Designing a minibinder against a DUF4286 protein

The site on this DUF4286 domain-containing protein from Flavobacteriales poses a mixed chemical problem. Its strands present hydrophobic side chains and backbone groups available for hydrogen bonding, while nearby loops add polar and charged residues. A binder must displace water from this surface and compensate the polar groups it covers. All structures and effects described here are predictions from a structural model, plausible but untested by experiment.

Target sequence: MSIISLTFHSIPSIEAEWKDYVQTTLIQLAENLYDAERYILSEVDSEMINEGSNTNLLLMFANDEKREDFMLNEFENIRERIESKFGDQVLIFKTFLNAMKMRV

Starting binder, 74 residues: SLEEFIKEFAEENPGKTAKELIEEFAKEAKEKFGIEIDVEEFLSLLVGAEVVLSEESQIAMLNFLLNFAKSLQQ

Modelled complex:
């Protein structure tokens, strides 16, 4: 299972607007990523949160090819939508993960 | 204090991109606080490093950068 971890960091001044965007728009964007086997949308609960908020979207793909297709075909649309609404006020980080083991 | 340093740094660096800010801050953080930051690794995770950051966004970015550096030392 090939995974993308996307972390979105909002600045403090737009935290409420970002949280609303997550619940109305980002969750729907994630629901419509039909090529992902699963997603988990989470609010980050950690000491690394100083000010503002952190949201994590885990996207799980059956294989590396599907993950790569997402990066080529879908990611820019997501990035552009967020940049269009929030500009530099939401920072985006991406990490690639490969599942070693999963208990079901 | 480190919090005051971040605020002052952001005030002194208007019009910087995220990449420029991170590179310059890493130098000063090492000199003044002995903090080692893996800039290459951090930039590899950041989407849109060429975006110009407002002062408030610079403060947010620098706080996140320091938390990133702390997590790698654990």
């Amino acid at each position: 299972m090939s995974i993308i971890s996307l972390t979105f960091h909002s600045i403090p001044s737009i935290e409420a607007e970002w949280k609303d965007y997550v619940q109305t728009t980002l969750i729907q964007l994630a629901e419509n990523l039909y090529d992902a086997e699963r997603y988990i949308l989470s609010e980050v609960d950690s000491e690394m949160i100083n000010e503002g908020s952190n949201t994590n979207l885990l996207l799980m793909f059956a294989n590396d090819e599907k993950r790569e297709d997402f990066m080529l075909n879908e990611f820019e649309n997501i990035r552009e939508r967020i940049e269009s609404k929030f500009g530099d006020q939401v920072l985006i980080f991406k990490t690639f993960l490969n599942a070693m083991k999963m208990r079901v | 204090s480190l919090e005051e340093f971040i605020k002052e740094f952001a005030e002194e660096n208007p019009g910087k991109t995220a990449k420029e800010l991170i590179e310059e801050f890493a130098k000063e953080a090492k000199e003044k606080f002995g903090i080692e930051i893996d800039v290459e690794e951090f930039l590899s995770l950041l989407v849109g490093a060429e975006v110009v950051l407002s002062e408030e966004s610079q403060i947010a970015m620098l706080n996140f950068l320091l938390n990133f550096a702390k997590s790698l030392q654990q």

Initially, binder residues S44, L45 and V47 hydrogen-bond through their backbones to the target strand carrying I92 and K94. The binder's fourth helix runs from the target's D88 and I11, past F93, to M48. Each candidate is made from the best design so far, the incumbent, and compared with it.

The binder bearing S57A and N67Q is predicted to engage the target about as tightly as the incumbent, so neither fourth-helix mutation is kept. Alanine still touches target D88 but loses serine's hydrogen bonds to it. Glutamine retains the bond to target M48 and drops the one to N50. The lost bonds seem dispensable, unless the mutations offset each other.

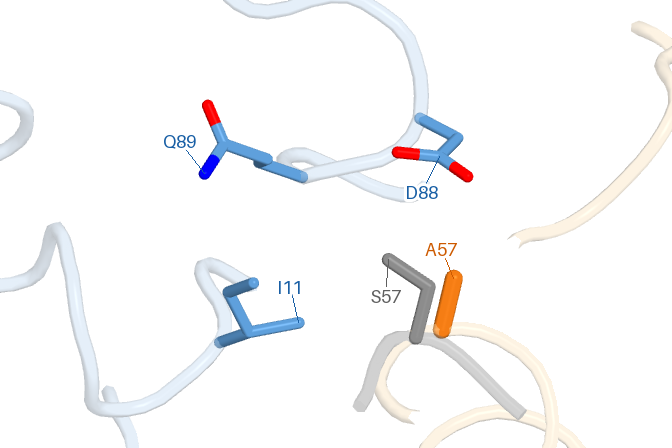
S57A near target I11, D88 and Q89, with the old side chain gray, the new one orange and target residues blue. The close-ups each come from a single predicted structure, whose polar contacts are dashed; the text follows the consensus of the predictions, so the two can differ.

Calculations indicate that L46F with N67D disfavors complex formation. In the loop after the third helix, phenylalanine adds target L91 to leucine's contact with F93. Aspartate loses asparagine's hydrogen bonds to target M48 and N50, and binder F64 leaves target H9. Either mutation could be responsible, and both are discarded.

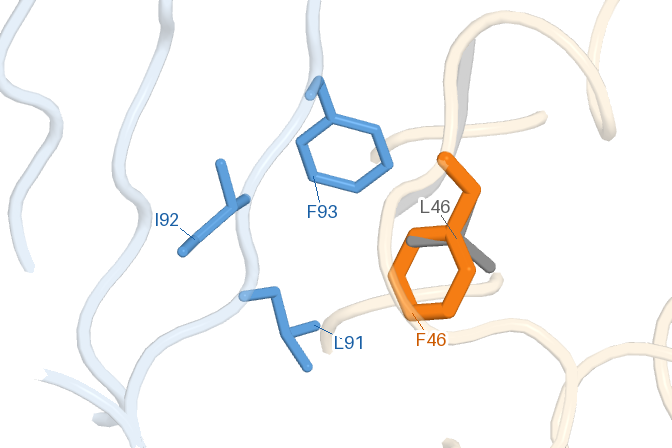
L46F beside target L91, I92 and F93.

In the candidate with L46Y and S57N, modelled recognition of the target is far poorer than in the incumbent. Larger side chains replace a leucine resting on target F93 and a serine bonded to target D88. No reliable bound arrangement emerges, so contacts cannot tell us which matters.

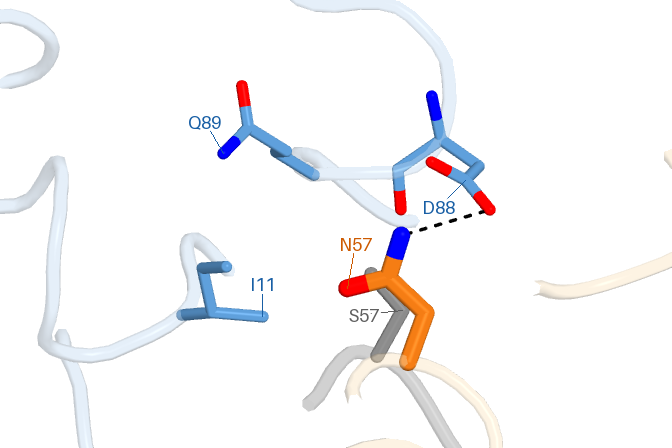
S57N near target I11, D88 and Q89.

The predicted outcome of L53H is a large loss of engagement. This binder loop leucine only grazes target D88, and the histidine variant cannot be placed with confidence. Direct contacts explain little; perhaps leucine supports the loop leading into the fourth helix.

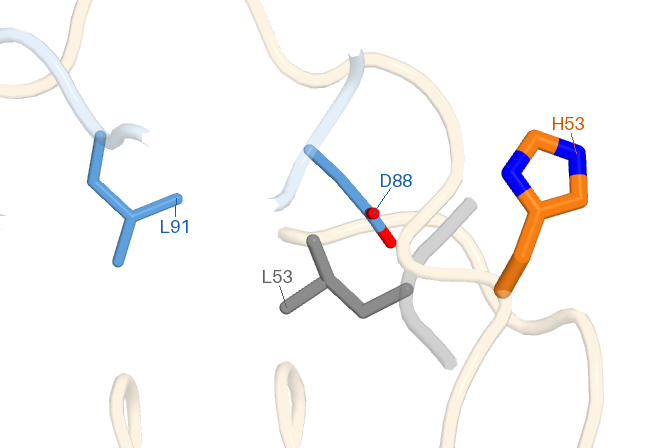
L53H with target D88 and L91.

In silico, the A60F candidate's affinity is on par with that of the incumbent, which stays. Alanine, in the fourth helix, touches target I11, whereas phenylalanine also reaches H9, S10, P12 and L91. Elsewhere, binder V51 meets target D88 and binder S71 leaves target M48. Touching more of the target need not improve a design.

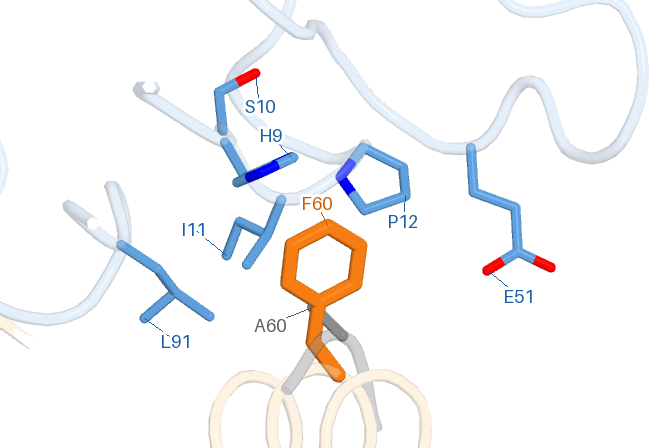
A60F among target H9, S10, I11, P12 and L91.

S57D produces much looser predicted binding than the incumbent shows, with no dependable placement on the target. A carboxylate replaces the hydroxyl bonded to target D88, so charge repulsion may compound the cost of a larger side chain.

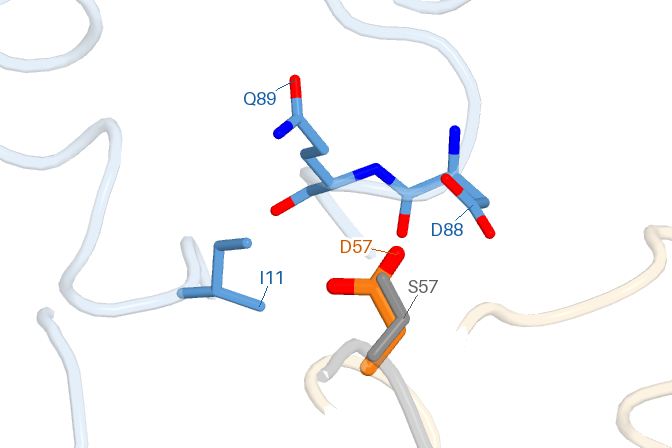
S57D near target I11, D88 and Q89.

The binder bearing V47Y is expected to engage the target less tightly than the incumbent does. This loop valine nestles among target F75, R79, I92 and K94. Tyrosine preserves the backbone hydrogen bond to I92 but no longer packs against that residue. The ring probably fits less well, despite new contacts made by binder A60 and F64.

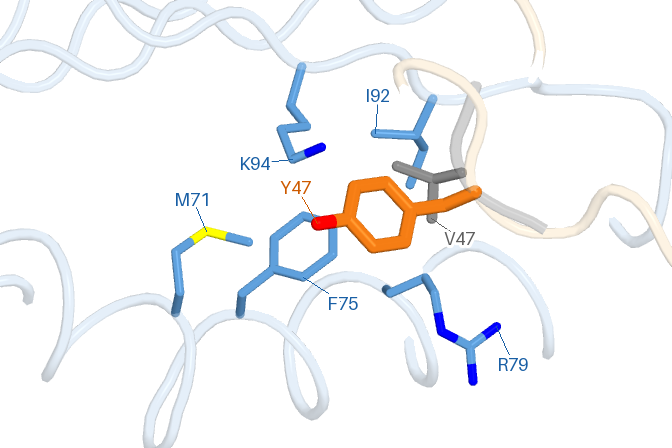
V47Y among target F75, R79, I92 and K94.

Calculations indicate that S57Y strongly disfavors complex formation. The model finds no convincing complex, but a reasonable inference is that the space serine occupies against target D88 cannot hold an aromatic ring.

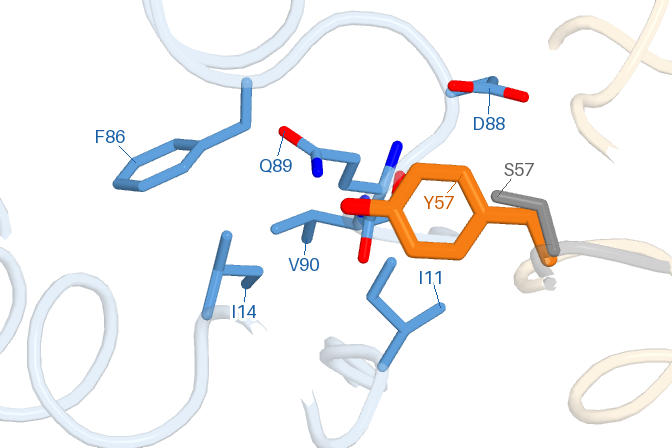
S57Y laid onto the earlier design's pose, near target I11, F86, D88 and Q89.

In the S57K candidate, predicted recognition is far poorer than in the incumbent. Lysine might seem a natural partner for target D88, yet the bound arrangement becomes uncertain. With acidic, basic and aromatic replacements all failing, and the alanine-containing candidate tolerated, size looks like the main constraint at binder position 57.

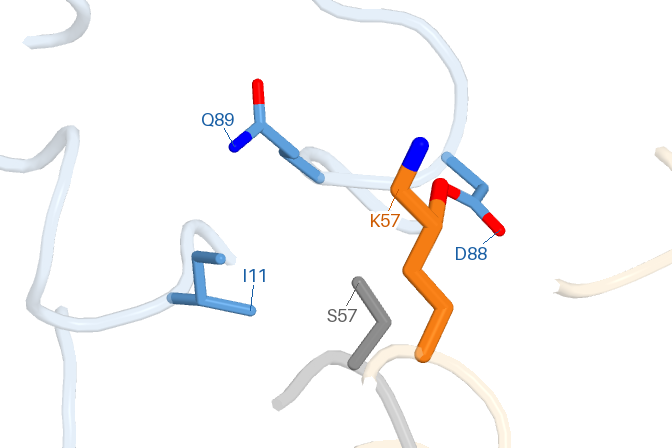
S57K near target I11, D88 and Q89.

The computed outcome of V47I with V52N is a loss of engagement. Isoleucine keeps all of valine's target partners, and binder loop position 52 only brushes target D88 before and after. The contacts do not explain the decline, and the starting design remains the incumbent.

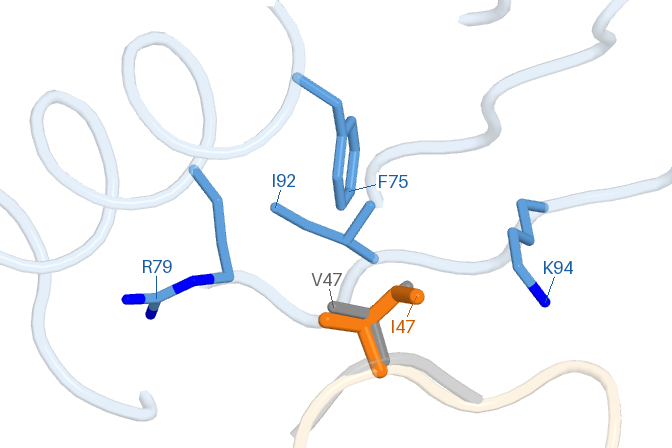
V47I among target F75, R79, I92 and K94.

In silico, the F64M candidate's affinity improves greatly, and it becomes the incumbent. Methionine, in the fourth helix, lies against target H9 and F93 just as phenylalanine does, while binder S71 loses contact with target M48. Since position 64 keeps its partners, the gain may come from fit: a flexible chain can settle where a rigid ring sits awkwardly.

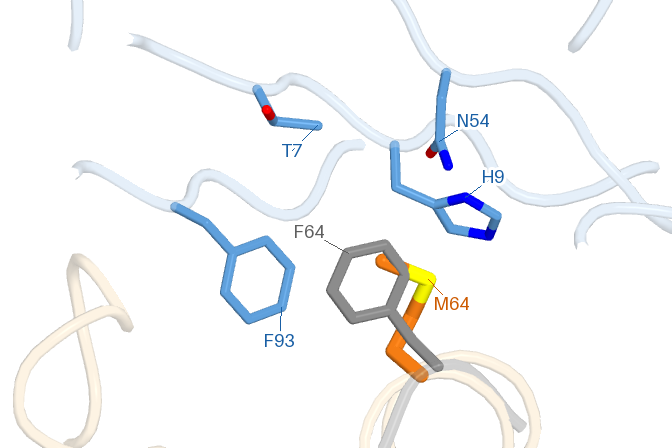
F64M with target T7, H9, N54 and F93.

A60E, added to this new incumbent, produces much looser predicted binding. Alanine now only skims target H9, I11 and L91. Glutamate hydrogen-bonds to H9 and presses against I11 and P12, but binder E56 loses its bond to the backbone of target S13. Given the earlier tolerance of phenylalanine, stripping water from a charge is a likelier cost than bulk.

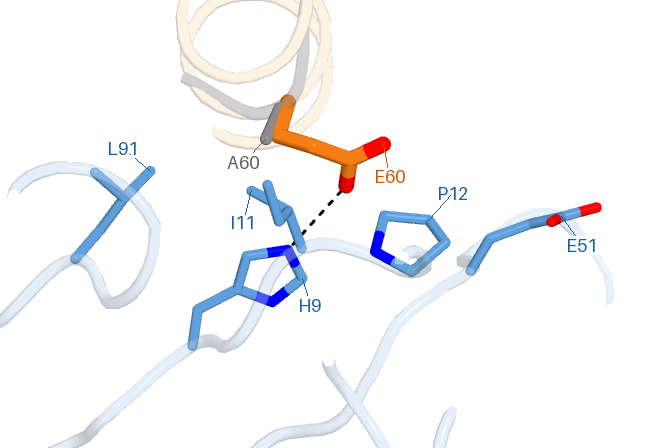
A60E among target H9, I11, P12, E51 and L91.

The binder bearing N67F is predicted to engage the target about as tightly as the incumbent does. Asparagine at this stage simply rests on target M48, and phenylalanine extends the contact to I49. The extra hydrophobic surface brings no clear benefit and is not kept.

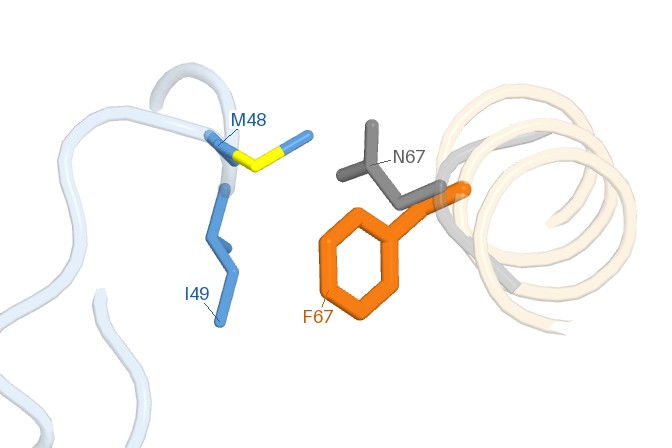
N67F beside target M48 and I49.

Calculations indicate that E3K with M64I favors complex formation, and both pass into the incumbent. In the first helix, lysine makes no lasting target contact but removes a negative charge close to target E51. Isoleucine retains methionine's contacts with target H9 and F93, and binder V51 gains one with target D88. Reduced repulsion, better packing or both could account for the gain.

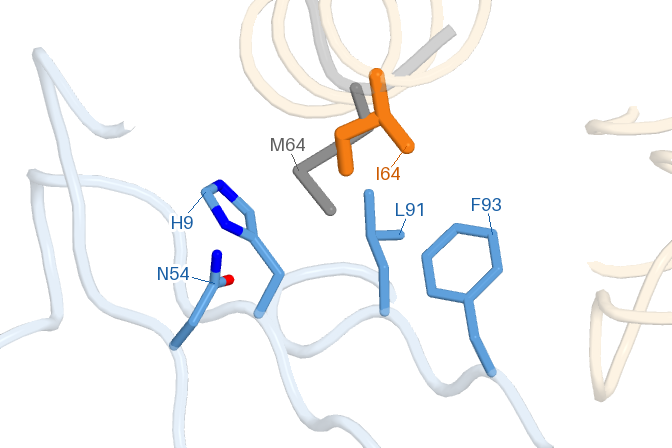
M64I with target H9, N54, L91 and F93.

In the candidate adding L46F alone, modelled recognition is poorer than in the incumbent. Phenylalanine again reaches target L91 as well as F93, but binder V51 loses target D88 and binder M61 loses target F93. The ring seems to unsettle its neighbors, consistent with both earlier candidates that have an aromatic residue here.

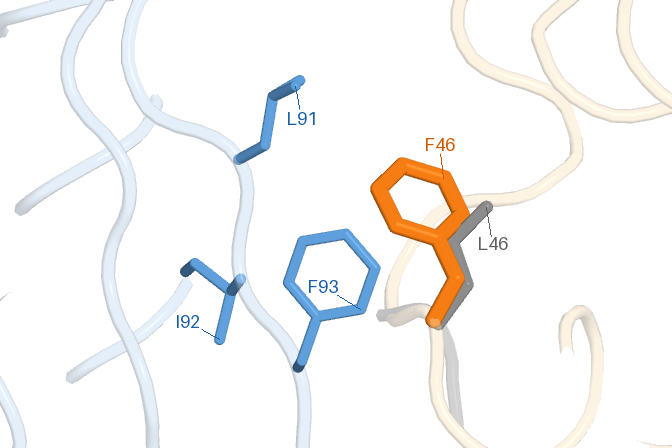
L46F beside target L91, I92 and F93.

The predicted outcome of N67E is essentially no change in engagement, so the incumbent stays. Glutamate gives up asparagine's contact with target M48 and finds no stable replacement, suggesting that this contact contributes little.

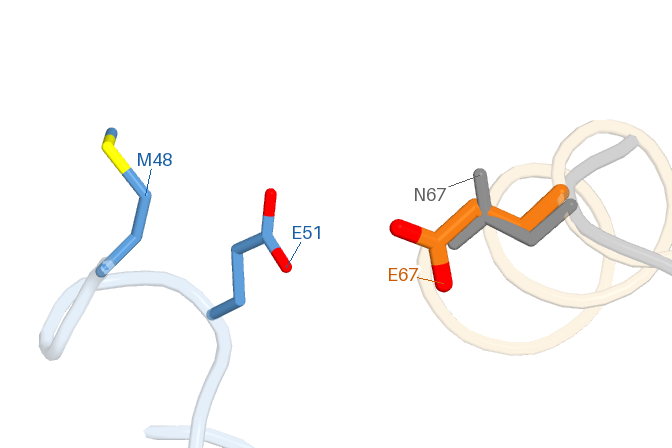
N67E with target M48 and E51.

In silico, the E31K candidate's affinity is on par with the incumbent's. Neither residue at this second-helix position holds a target contact, which probably explains why reversing the charge matters little. The mutation is not kept.

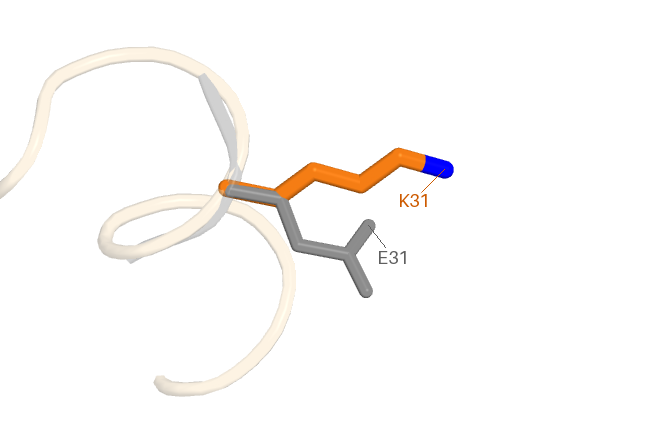
E31K, with no target residue close enough to be drawn.

E56L with M61I produces much looser predicted binding than the incumbent shows. In the fourth helix, glutamate lies against target I11 and hydrogen-bonds to S13, while methionine covers target L91 and F93. Leucine's side chain cannot make those bonds, and isoleucine has a shorter reach. The complex is too uncertain to interpret, and neither mutation can be blamed alone.

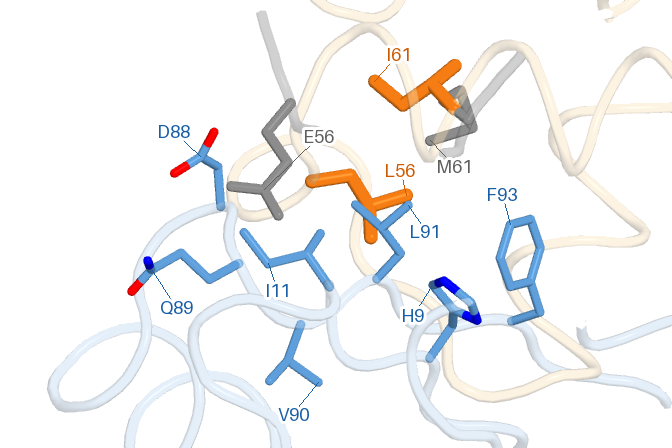
E56L and M61I laid onto the earlier design's pose, near target H9, I11, L91 and F93.

The best design overall carries E3K and F64I, the latter reached by way of methionine, and is predicted to bind far better than the starting binder, with a confidently modelled interface.

Final sequence: SLKEFIKEFAEENPGKTAKELIEEFAKEAKEKFGIEIDVEEFLSLLVGAEVVLSEESQIAMLNILLNFAKSLQQ

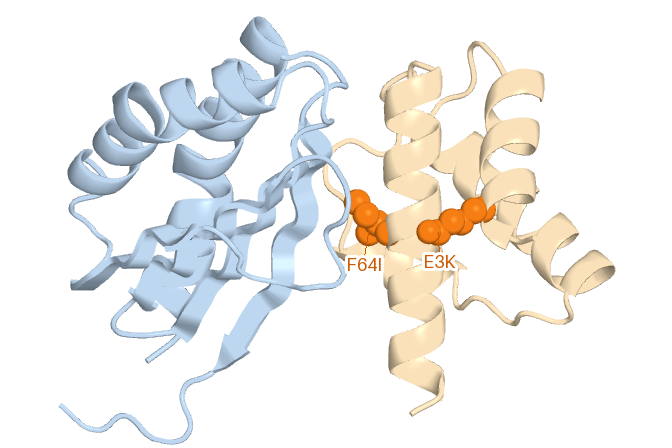
The final complex, with the target pale blue, the binder pale orange and the side chains changed by E3K and F64I as orange spheres.

The predictions favor a binder that pairs the backbone of L45 and V47 with target K94 and I92, and surrounds target F93 with hydrophobic residues at positions 42, 46, 61 and 64. They prefer leucine at binder position 46 and valine at 47 to aromatic rings. The clearest gain comes from replacing the ring at 64 with methionine, and isoleucine serves there too, alongside lysine at position 3.

Around the target's loops, the favored design keeps binder S54 and a small residue at 57 against target D88, and binder E56 against target S13, although E56 is changed only together with M61. Binder position 67 is fairly permissive, and 31 tolerates a charge reversal. The predictions argue against enlarging binder residue 57, placing glutamate at 60 or replacing L53 with histidine. On this surface, they appear to reward side chains that fit over those that merely reach more of the target.